Target, a GntR family transcriptional regulator from Pseudonocardia: MAAGANEARSRMVVDAVARQISDFELEPGERLTEEGLAKRYEVSRTPVREALTSLQEMGLVERLPAGGYAVRVVRLETVADLMVIWATLEELVIRLVARNADRASLERLLAQARDETSGDPMVEEQIHSELARLSGNQELVRLLGTIYSRTGPYRRLDGLNRRDEIHTDHVRILELLVDDHAEDARELMREHVERSHRFVEMLLRGGVRSVSFDASA

Starting minibinder: DSEDYEEITEELKEEFKKAAKEVKKLSKKSDSEEIKEMKKILKKIEKLFKKLKKERDKDDDDLVNYYIVAIMYLLQKLFIKIKKVKKKIK

A model of the two together, with the target as the first chain:
């Protein structure tokens, strides 16, 4: 099997496992084996082995003392701490995008964001990832990727509950960037992230009763 | 907090029953991949209720919160999918 095909399959497995962790399909403490993942994603064991190493480096799985891997337990206090960091890093992303990104790239991302109507928090999260990439700082991309992955499960409920607001925020942030209103974009990003942080803080301080739920509406 | 968990769990069970009824109705009208996905989500929610009960018996608030949030998320995701499919069939 060619090296490029193996890398692509490994990346596909990493992305799939990260999504399943964030979508609550793979649970904390769940054991992950090379054979199980190879069967699940219909790939050989080699790209799976590479994917598990990457997932460990990202902090999504941990190697067990007896061998093998398990989905890492993420505590709500840890999530709240990471979201404080997230807010600061996203403000930095906006400042760097305003300085470094070419207008055509921003316009393409804006068009993409306007076309996206699924309400899927994973898809809305991709706007953040693309902005980080456009910042031109690959270490920001790496750090934010880790934060997105480790905070995902708790951000997903808030993201789904406020999906229209989040979509509107993303489009408006991009419009401000395209129109060269960087400080307005930065402030809106800060407020946008702070609302997600507040959701997690409400869970931490007041428990599950502190959050709204009306799925049938 | 134990009483709060019990109350929210019962509320979530009622929402689960509503969702299960809607999926049953839709499956009589269609056998699409969307319906199959909805059935998978229902099965996952059932498993999560069992794990929630187990973690409540162990008094582990971190995992109890995780499972309640997971159930809320999957139910909301499921109702969004139900609404989309009902529009298509209509």
């Amino acid at each position: 099997m060619a090296a490029g095909a193996n890398e692509a399959r490994s990346r596909m497995v990493v992305d799939a496992v990260a999504r399943q962790i964030s979508d609550f399909e793979l649970e904390p403490g769940e054991r992950l084996t090379e054979e199980g993942l190879a069967k699940r994603y219909e790939v050989s064991r080699t790209p799976v082995r590479e994917a598990l190493t990457s997932l460990q480096e990202m902090g999504l799985v941990e190697r067990l003392p007896a061998g093998g891997y398990a989905v890492r337990v993420v505590r709500l206090e840890t999530v709240a701490d990471l979201m404080v960091i997230w807010a600061t890093l996203e403000e930095l992303v906006i400042r760097l995008v305003a300085r470094n990104a070419d207008r055509a790239s921003l316009e393409r991302l804006l068009a993409q964001a306007r076309d996206e109507t699924s309400g899927d928090p994973m898809v809305e999260e991709q706007i953040h990832s693309e902005l980080a990439r456009l910042s031109g700082n690959q270490e920001l991309v790496r750090l934010l990727g880790t934060i997105y992955s480790r905070t995902g499960p708790y951000r997903r409920l808030d993201g789904l509950n406020r999906r229209d607001e989040i979509h509107t925020d993303h489009v408006r942030i991009l419009e401000l960037l395209v129109d060269d209103h960087a400080e307005d974009a930065r402030e809106l990003m800060r407020e946008h992230v702070e609302r997600s942080h507040r959701f997690v803080e409400m869970l931490l301080r007041g428990g599950v009763r502190s959050v709204s739920f009306d799925a049938s509406a | 907090d134990s009483e709060d968990y019990e109350e929210i769990t019962e509320e979530l069970k009622e929402e689960f029953k509503k969702a299960a009824k809607e999926v049953k109705k839709l499956s009589k009208k269609s056998d699409s991949e969307e319906i199959k996905e909805m059935k998978k989500i229902l099965k996952k929610i059932e498993k999560l209720f069992k794990k929630l009960k187990k973690e409540r018996d162990k008094d582990d608030d971190d995992l109890v919160n995780y499972y309640i949030v997971a159930i809320m998320y999957l139910l909301q995701k499921l109702f969004i999918k139900i609404k989309k499919v009902k529009k298509k069939i209509k």

All structures and binding effects here are model predictions, so experiments might show something different.

## Trial 1

How does L12Y, in the binder's first helix, compare with the starting design?

Result: Predicted affinity is essentially unchanged, so the starting design remains the current lead. Like leucine, tyrosine rests against target Phe213, and it adds a hydrogen bond to the backbone of target Val208. Losses elsewhere, including binder Glu11's salt bridge to target Arg209, may offset that gain.

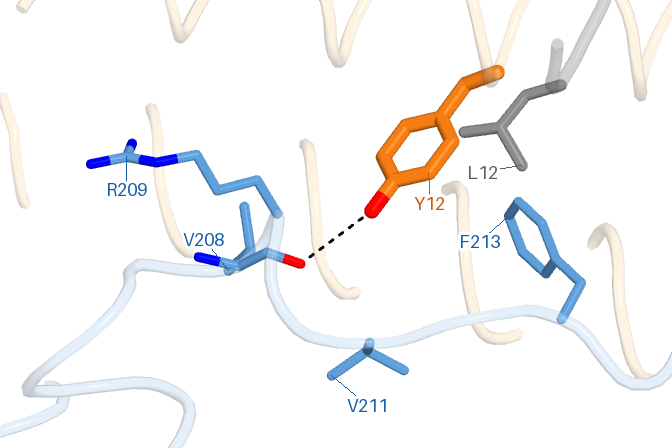
L12Y near target Val208, Arg209 and Phe213, with the old side chain gray, the new one orange and target residues blue. Dashes in these pictures mark polar contacts in a single prediction; the text goes by what most predictions agree on, which may be fewer bonds.

## Trial 2

What follows from pairing Y5N in helix 1 with Y73F in helix 3?

Result: The pair performs about as well in silico and is not kept. Binder position 5 loses its contact with target Val208. Phe73 gives up tyrosine's hydrogen bond to target Asp23 but still lies against Asp23, Phe24, Arg156, Leu157 and Leu160, suggesting that the ring matters more than the hydroxyl.

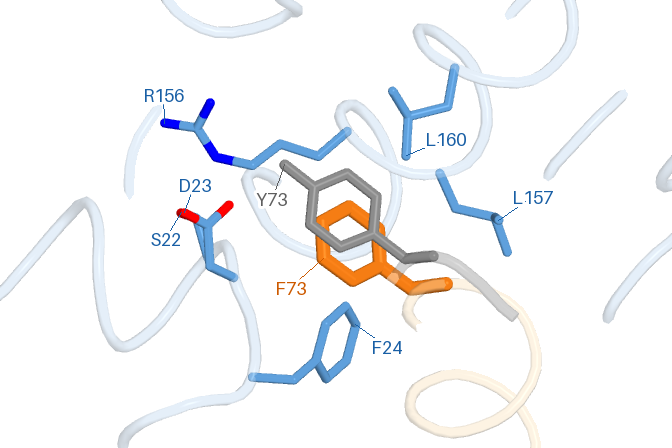
Y73F among target Asp23, Phe24, Arg156, Leu157 and Leu160.

## Trial 3

How do D62W and L75M, both in helix 3, affect the design?

Result: The modelled interaction gets weaker, and both are dropped. Trp62 touches target Pro28, Val73 and Arg75 but cannot form aspartate's salt bridge with that arginine. Met75 meets target Phe213 as leucine did. The lost charge pair or the added bulk could be costly, though neither mutation is tested alone.

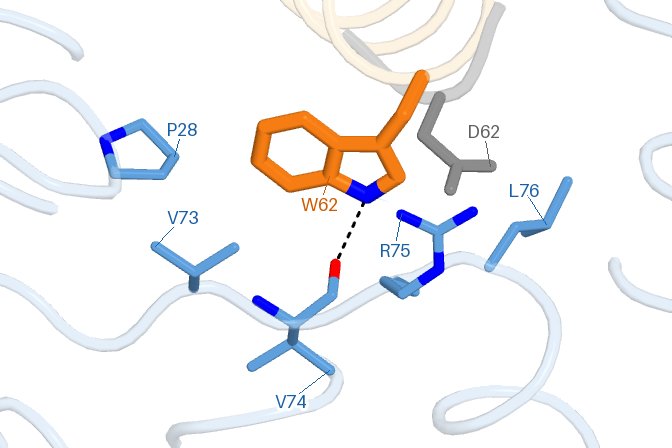
D62W beside target Pro28, Val73 and Arg75.

## Trial 4

What does Q76Y do in helix 3?

Result: Predicted affinity holds level, and the lead stays. Binder Gln76 touches target Leu160 and hydrogen-bonds to Asn161. Tyrosine bonds to the Leu160 backbone instead and extends to target Val211, Ser212 and Phe213. Contacts with target Ser216 disappear elsewhere, and the wider reach brings no net benefit.

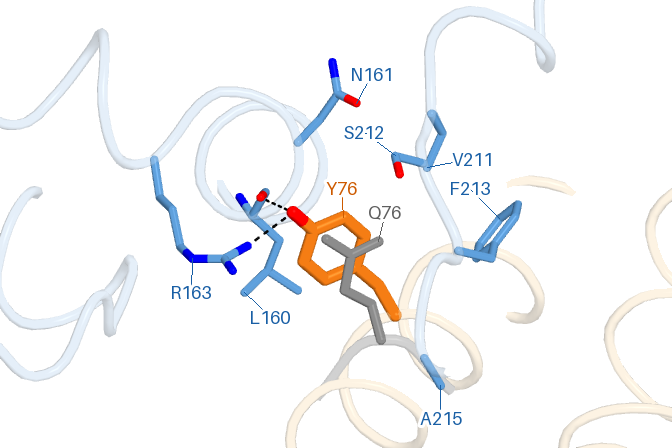
Q76Y among target Leu160, Asn161, Val211, Ser212 and Phe213.

## Trial 5

How does the binder fare with E11Y in helix 1 and F79Y in helix 3?

Result: It outperforms the starting design in silico and becomes the current lead. Binder position 11 trades its salt bridge to target Arg209 for ring contacts with Val208, Arg209 and Phe213. Position 79 shifts from target Ala215 and Ser216 to Phe213, Asp214 and Ala215. Both rings now meet Phe213, and covering this hydrophobic side chain plausibly helps, but their separate contributions are unknown.

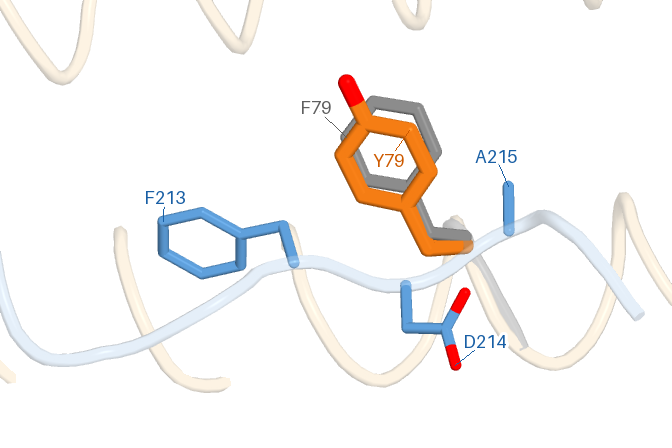
F79Y near target Phe213, Asp214 and Ala215, with the old binder laid onto the new pose.

## Trial 6

What happens with E15Y in helix 1 and Q76L in helix 3?

Result: Predicted affinity rises, and both mutations join the lead. Binder Tyr15 retains glutamate's contact with target Phe213 and adds Asp214. Binder Leu76 forfeits glutamine's hydrogen bonds to target Asn161 and the Ser212 backbone, sitting against Leu160, Asn161, Val211 and Phe213. Less polar side chains may suit this largely greasy patch, though the credit belongs to the pair.

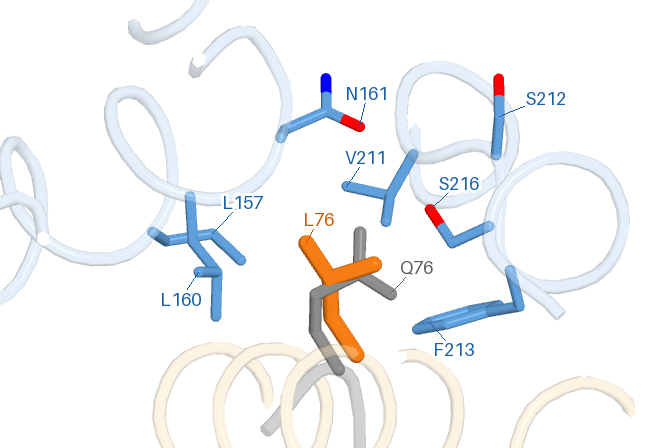
Q76L among target Leu160, Asn161, Val211 and Phe213.

## Trial 7

What is the effect of Y66W in helix 3?

Result: The design is comparable by the score, so Tyr66 stays. Tryptophan preserves tyrosine's contacts with target Phe24, Glu27 and Pro28 and also reaches Val73. Either large aromatic ring appears to cover this surface adequately.

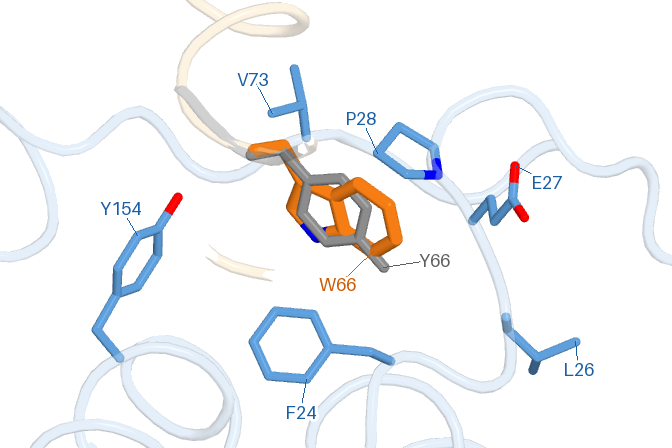
Y66W beside target Phe24, Glu27, Pro28 and Val73.

## Trial 8

How do D62A and I80E, toward opposite ends of helix 3, play out?

Result: The modelled interaction is about as strong, and neither is adopted. Ala62 still touches target Val73 and Arg75, losing both a salt bridge to Arg75 and an unfavorable proximity to Glu77. Binder Asp60 and Asp61 pair with that arginine instead, perhaps compensating. Glu80 exchanges isoleucine's contacts with target Leu160 and Arg163 for a salt bridge to Arg163.

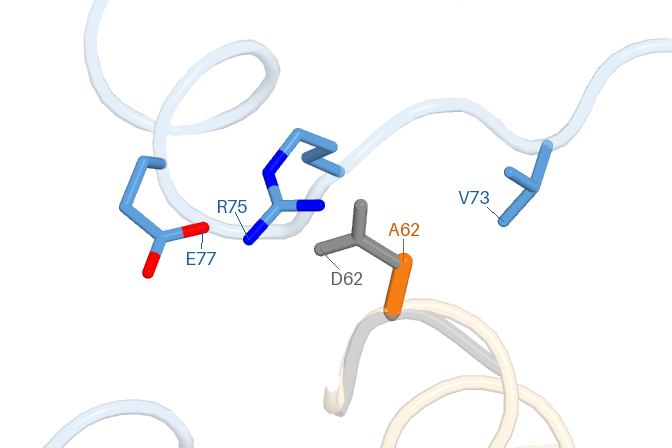
D62A near target Val73, Arg75 and Glu77.

## Trial 9

What comes of Y15H in helix 1?

Result: Predicted affinity hardly moves, and the lead retains Tyr15. Histidine stays against target Phe213 but no longer reaches Asp214. A smaller ring seems sufficient here, and the Asp214 contact looks dispensable.

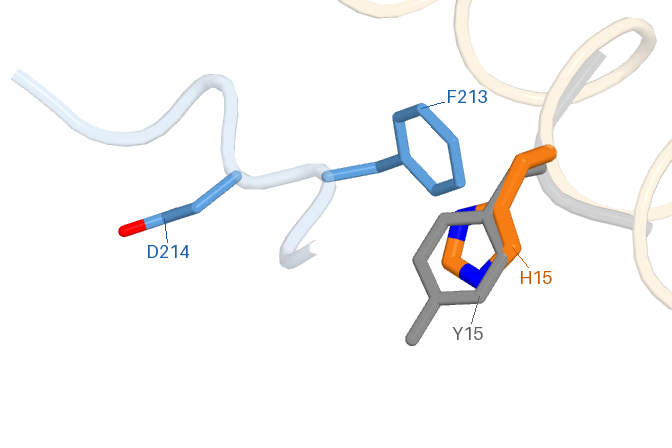
Y15H beside target Phe213 and Asp214.

## Trial 10

How does the design respond to N65K and Y66R, neighbors in helix 3?

Result: Predicted affinity falls sharply, and the pair is discarded. The binder adopts a different pose. Its position 65 moves from target Leu76 to Gly207, while position 66 leaves target Phe24, Glu27 and Pro28 and hydrogen-bonds to Ser216. Replacing a broad ring with a flexible, charged chain may remove an anchor, although the lysine could also contribute.

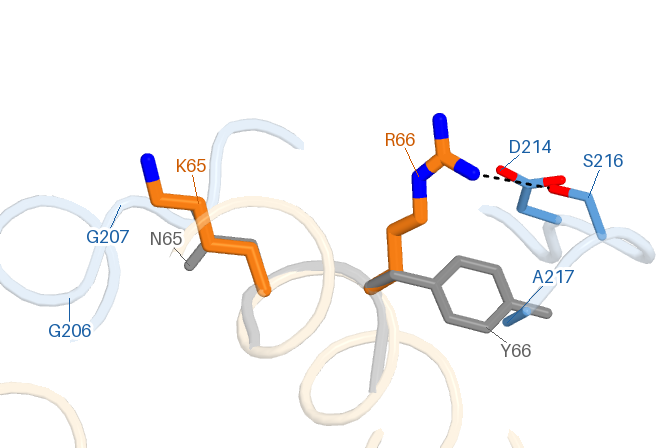
Y66R and N65K with target Gly207 and Ser216, the old binder laid onto the new pose.

## Trial 11

What do L48E in helix 2 and Y66A in helix 3 do together?

Result: The design is far inferior by the score and is set aside. The pose changes again, and neither new residue keeps a stable contact with the target. Binder Leu48 only grazes target Glu27 in the lead, whereas Tyr66 covers Phe24, Glu27 and Pro28. Losing that ring is a likely cause, but a charge at position 48 might also disturb the binder's own fold.

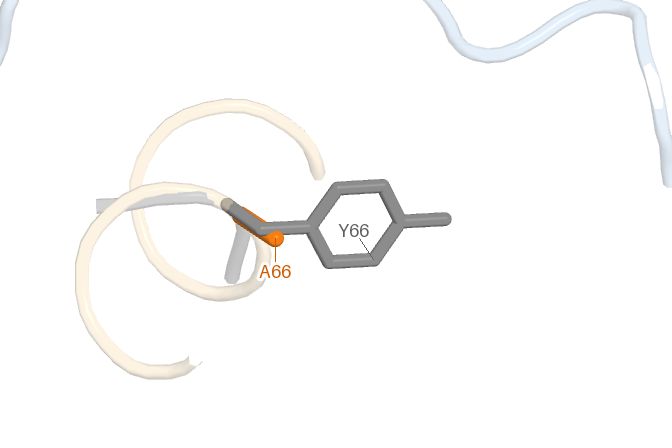
Y66A with the old binder laid onto the new pose and no target residue close enough to draw.

## Trial 12

How does Y73F fare on its own in the current lead?

Result: It matches the lead in silico and is not carried forward. Both rings contact target Phe24, Arg156, Leu157 and Leu160. Binder Tyr73 makes no hydrogen bond to target Asp23 in this lead, so removing its hydroxyl appears to cost little, consistent with trial 2.

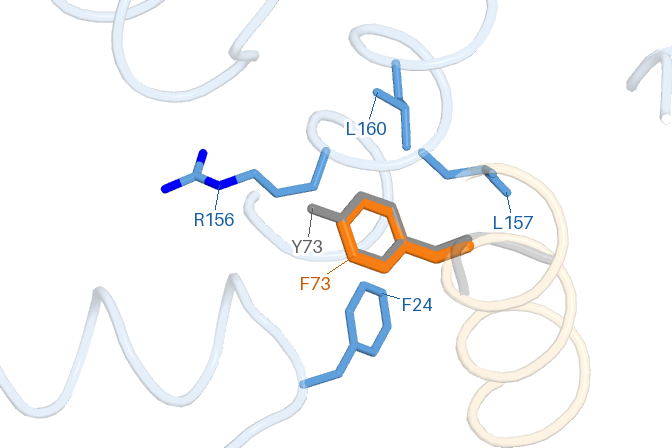
Y73F among target Phe24, Arg156, Leu157 and Leu160.

## Trial 13

What does V69A change in helix 3?

Result: The modelled interaction gets stronger, and Ala69 enters the lead. Alanine keeps valine's contacts with target Phe24 and Tyr154 but loses Leu157. Elsewhere, binder Tyr73 hydrogen-bonds to target Asp23, binder Tyr15 bonds to target Ser212, and binder Lys77 reaches target Leu160. A small, helix-friendly side chain may let the whole helix settle more comfortably.

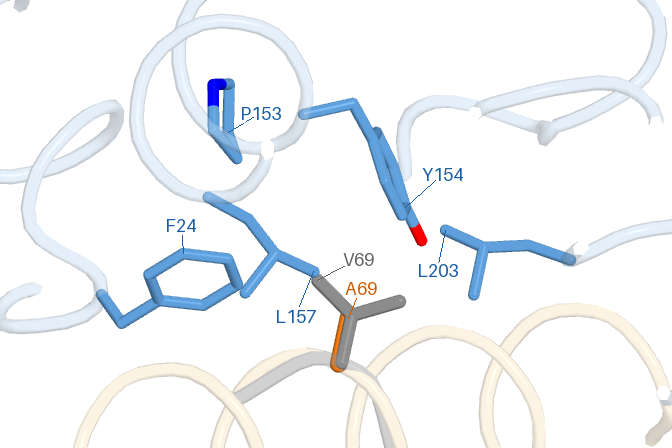
V69A near target Phe24, Tyr154 and Leu157.

## Trial 14

How do the adjacent helix 3 mutations L75E and L76I compare with the lead?

Result: They underperform in silico and are dropped. Binder position 75 still meets target Phe213, and position 76 still meets target Leu160, Asn161 and Phe213, so those contact partners do not explain the decline. A carboxylate may sit poorly against phenylalanine, or isoleucine's branching may suit the helix less. Binder Tyr11 also loses its hold on target Arg209.

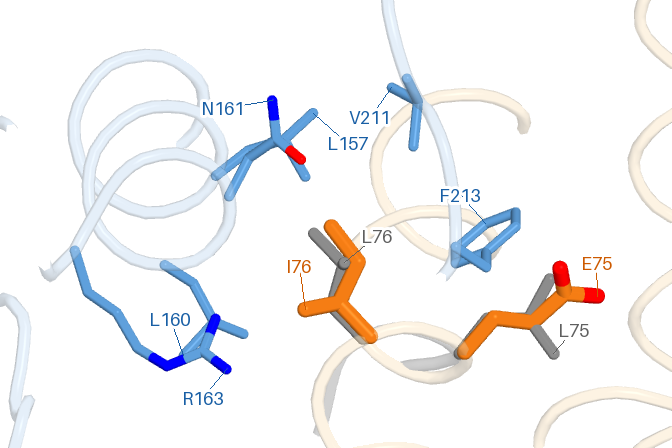
L76I and L75E near target Leu160, Asn161 and Phe213.

## Trial 15

What happens when helix 1 carries L12F?

Result: Predicted affinity stays about the same, and Leu12 is retained. Phenylalanine adds target Val208 to the existing Phe213 contact, while binder Ile8 loses touch with target Gly206. As with tyrosine in trial 1, a ring is tolerated without evident advantage.

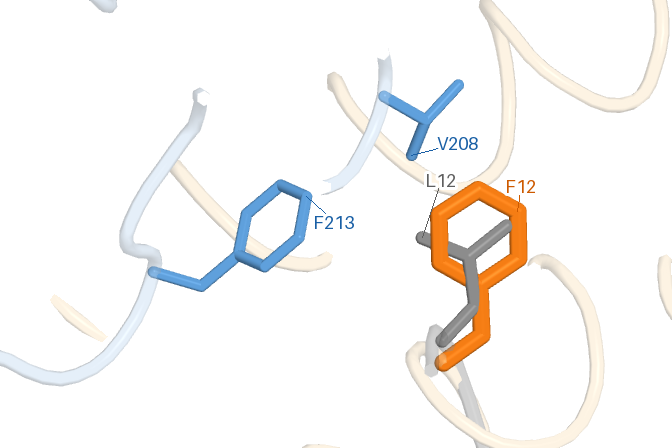
L12F beside target Val208 and Phe213.

## Trial 16

What is the outcome of A70V with Y73M in helix 3?

Result: The modelled interaction gets much weaker, so the lead stands. Binder Val70 touches target Phe24 as alanine does. Met73 keeps target Phe24, Leu157 and Leu160 but loses Arg156 and Asp23, including the hydrogen bond. Since phenylalanine is tolerated at 73, the missing ring is a likelier cause than the missing hydroxyl. Crowding by valine is also possible.

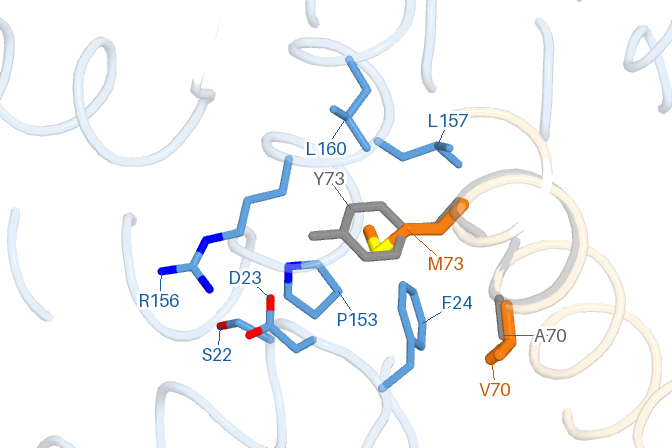
Y73M and A70V among target Asp23, Phe24, Arg156, Leu157 and Leu160.

## Trial 17

How does Y11E in helix 1 fare alongside N65K in helix 3?

Result: Predicted affinity falls, and neither is kept. Binder Tyr11 lies against target Val208, Arg209 and Phe213 and hydrogen-bonds to the backbones of Arg209 and Val211, whereas glutamate retains only the Val208 contact. Lys65 still touches target Leu76 and gains a salt bridge to Glu77. The decline fits a useful role for Tyr11, though lysine's effect is not isolated.

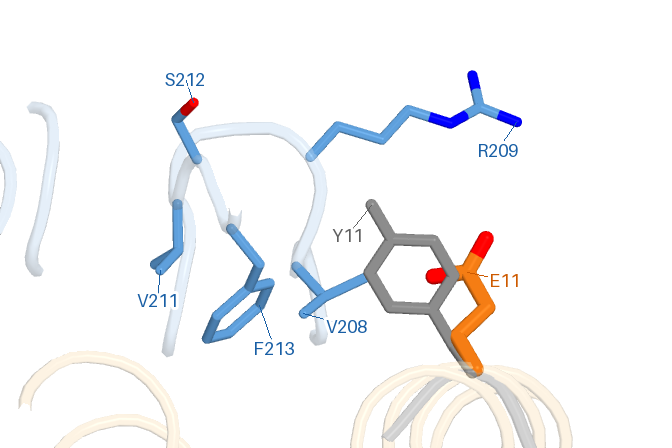
Y11E near target Val208, Arg209, Val211 and Phe213.

## Trial 18

What do Y66H and Y79L do in helix 3?

Result: The pair is inferior by the score and is not adopted. Binder His66 keeps target Pro28 but leaves Phe24 and Glu27 for Val73, Val74 and Pro153, with backbone hydrogen bonds involving Val74 and Tyr154. Binder Leu79 keeps target Phe213 and loses Asp214. The new bonds may not make up for uncovering Phe24, though either smaller side chain could be responsible.

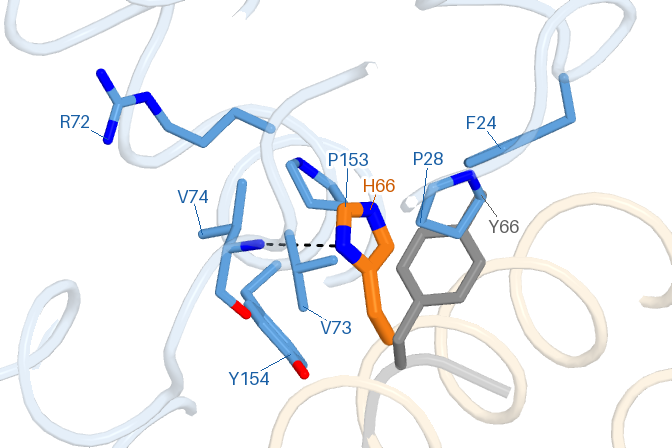
Y66H among target Phe24, Pro28, Val73, Val74, Pro153 and Tyr154.

## The final design

The best design overall is the lead from trial 13, carrying E11Y, E15Y, V69A, Q76L and F79Y. It far outperforms the starting design in silico, and its interface is predicted with confidence.

Final sequence: DSEDYEEITEYLKEYFKKAAKEVKKLSKKSDSEEIKEMKKILKKIEKLFKKLKKERDKDDDDLVNYYIAAIMYLLLKLYIKIKKVKKKIK

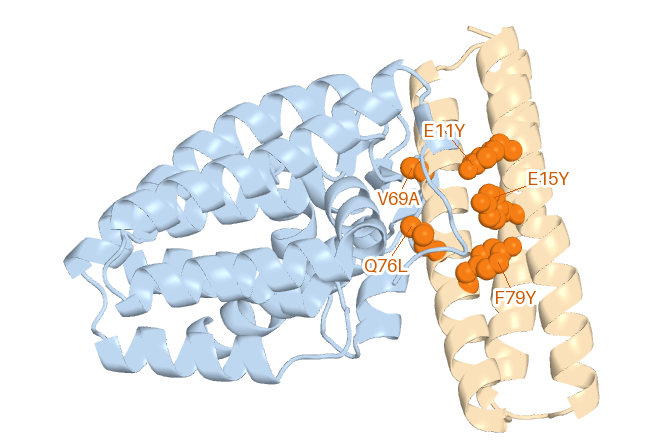
The final complex, with the target pale blue, the binder pale orange and side chains that differ from the start shown as orange spheres.

## What this target wants from a binder

Along binder helix 3, the predictions favor large aromatic rings with small residues between them. Position 66 takes tyrosine or tryptophan over target Phe24, Glu27 and Pro28. Position 73 takes tyrosine or phenylalanine against target Phe24, Arg156, Leu157 and Leu160. Alanine is preferred to valine at 69, the only gain traced to a single mutation, and alanine also serves at 70.

The predictions also favor surrounding target Phe213 with aromatic and hydrophobic side chains from helices 1 and 3. Binder Tyr11, Tyr15, Leu76 and Tyr79 arrive in favorable pairs and join Leu12, Met72 and Leu75 there. Position 12 also accepts a ring, and 15 accepts histidine. Salt bridges to target Glu27, Arg75, Arg209 and Asp214 line the edges, but no trial shows that adding one raises predicted affinity.

The predictions most strongly disfavor designs that give up the ring at binder position 66 or 73. Those with histidine at 66 plus leucine at 79, tryptophan at 62, lysine at 65, or methionine or glutamate at 75 also fare worse. All of these warnings come from paired mutations, so individual blame remains uncertain.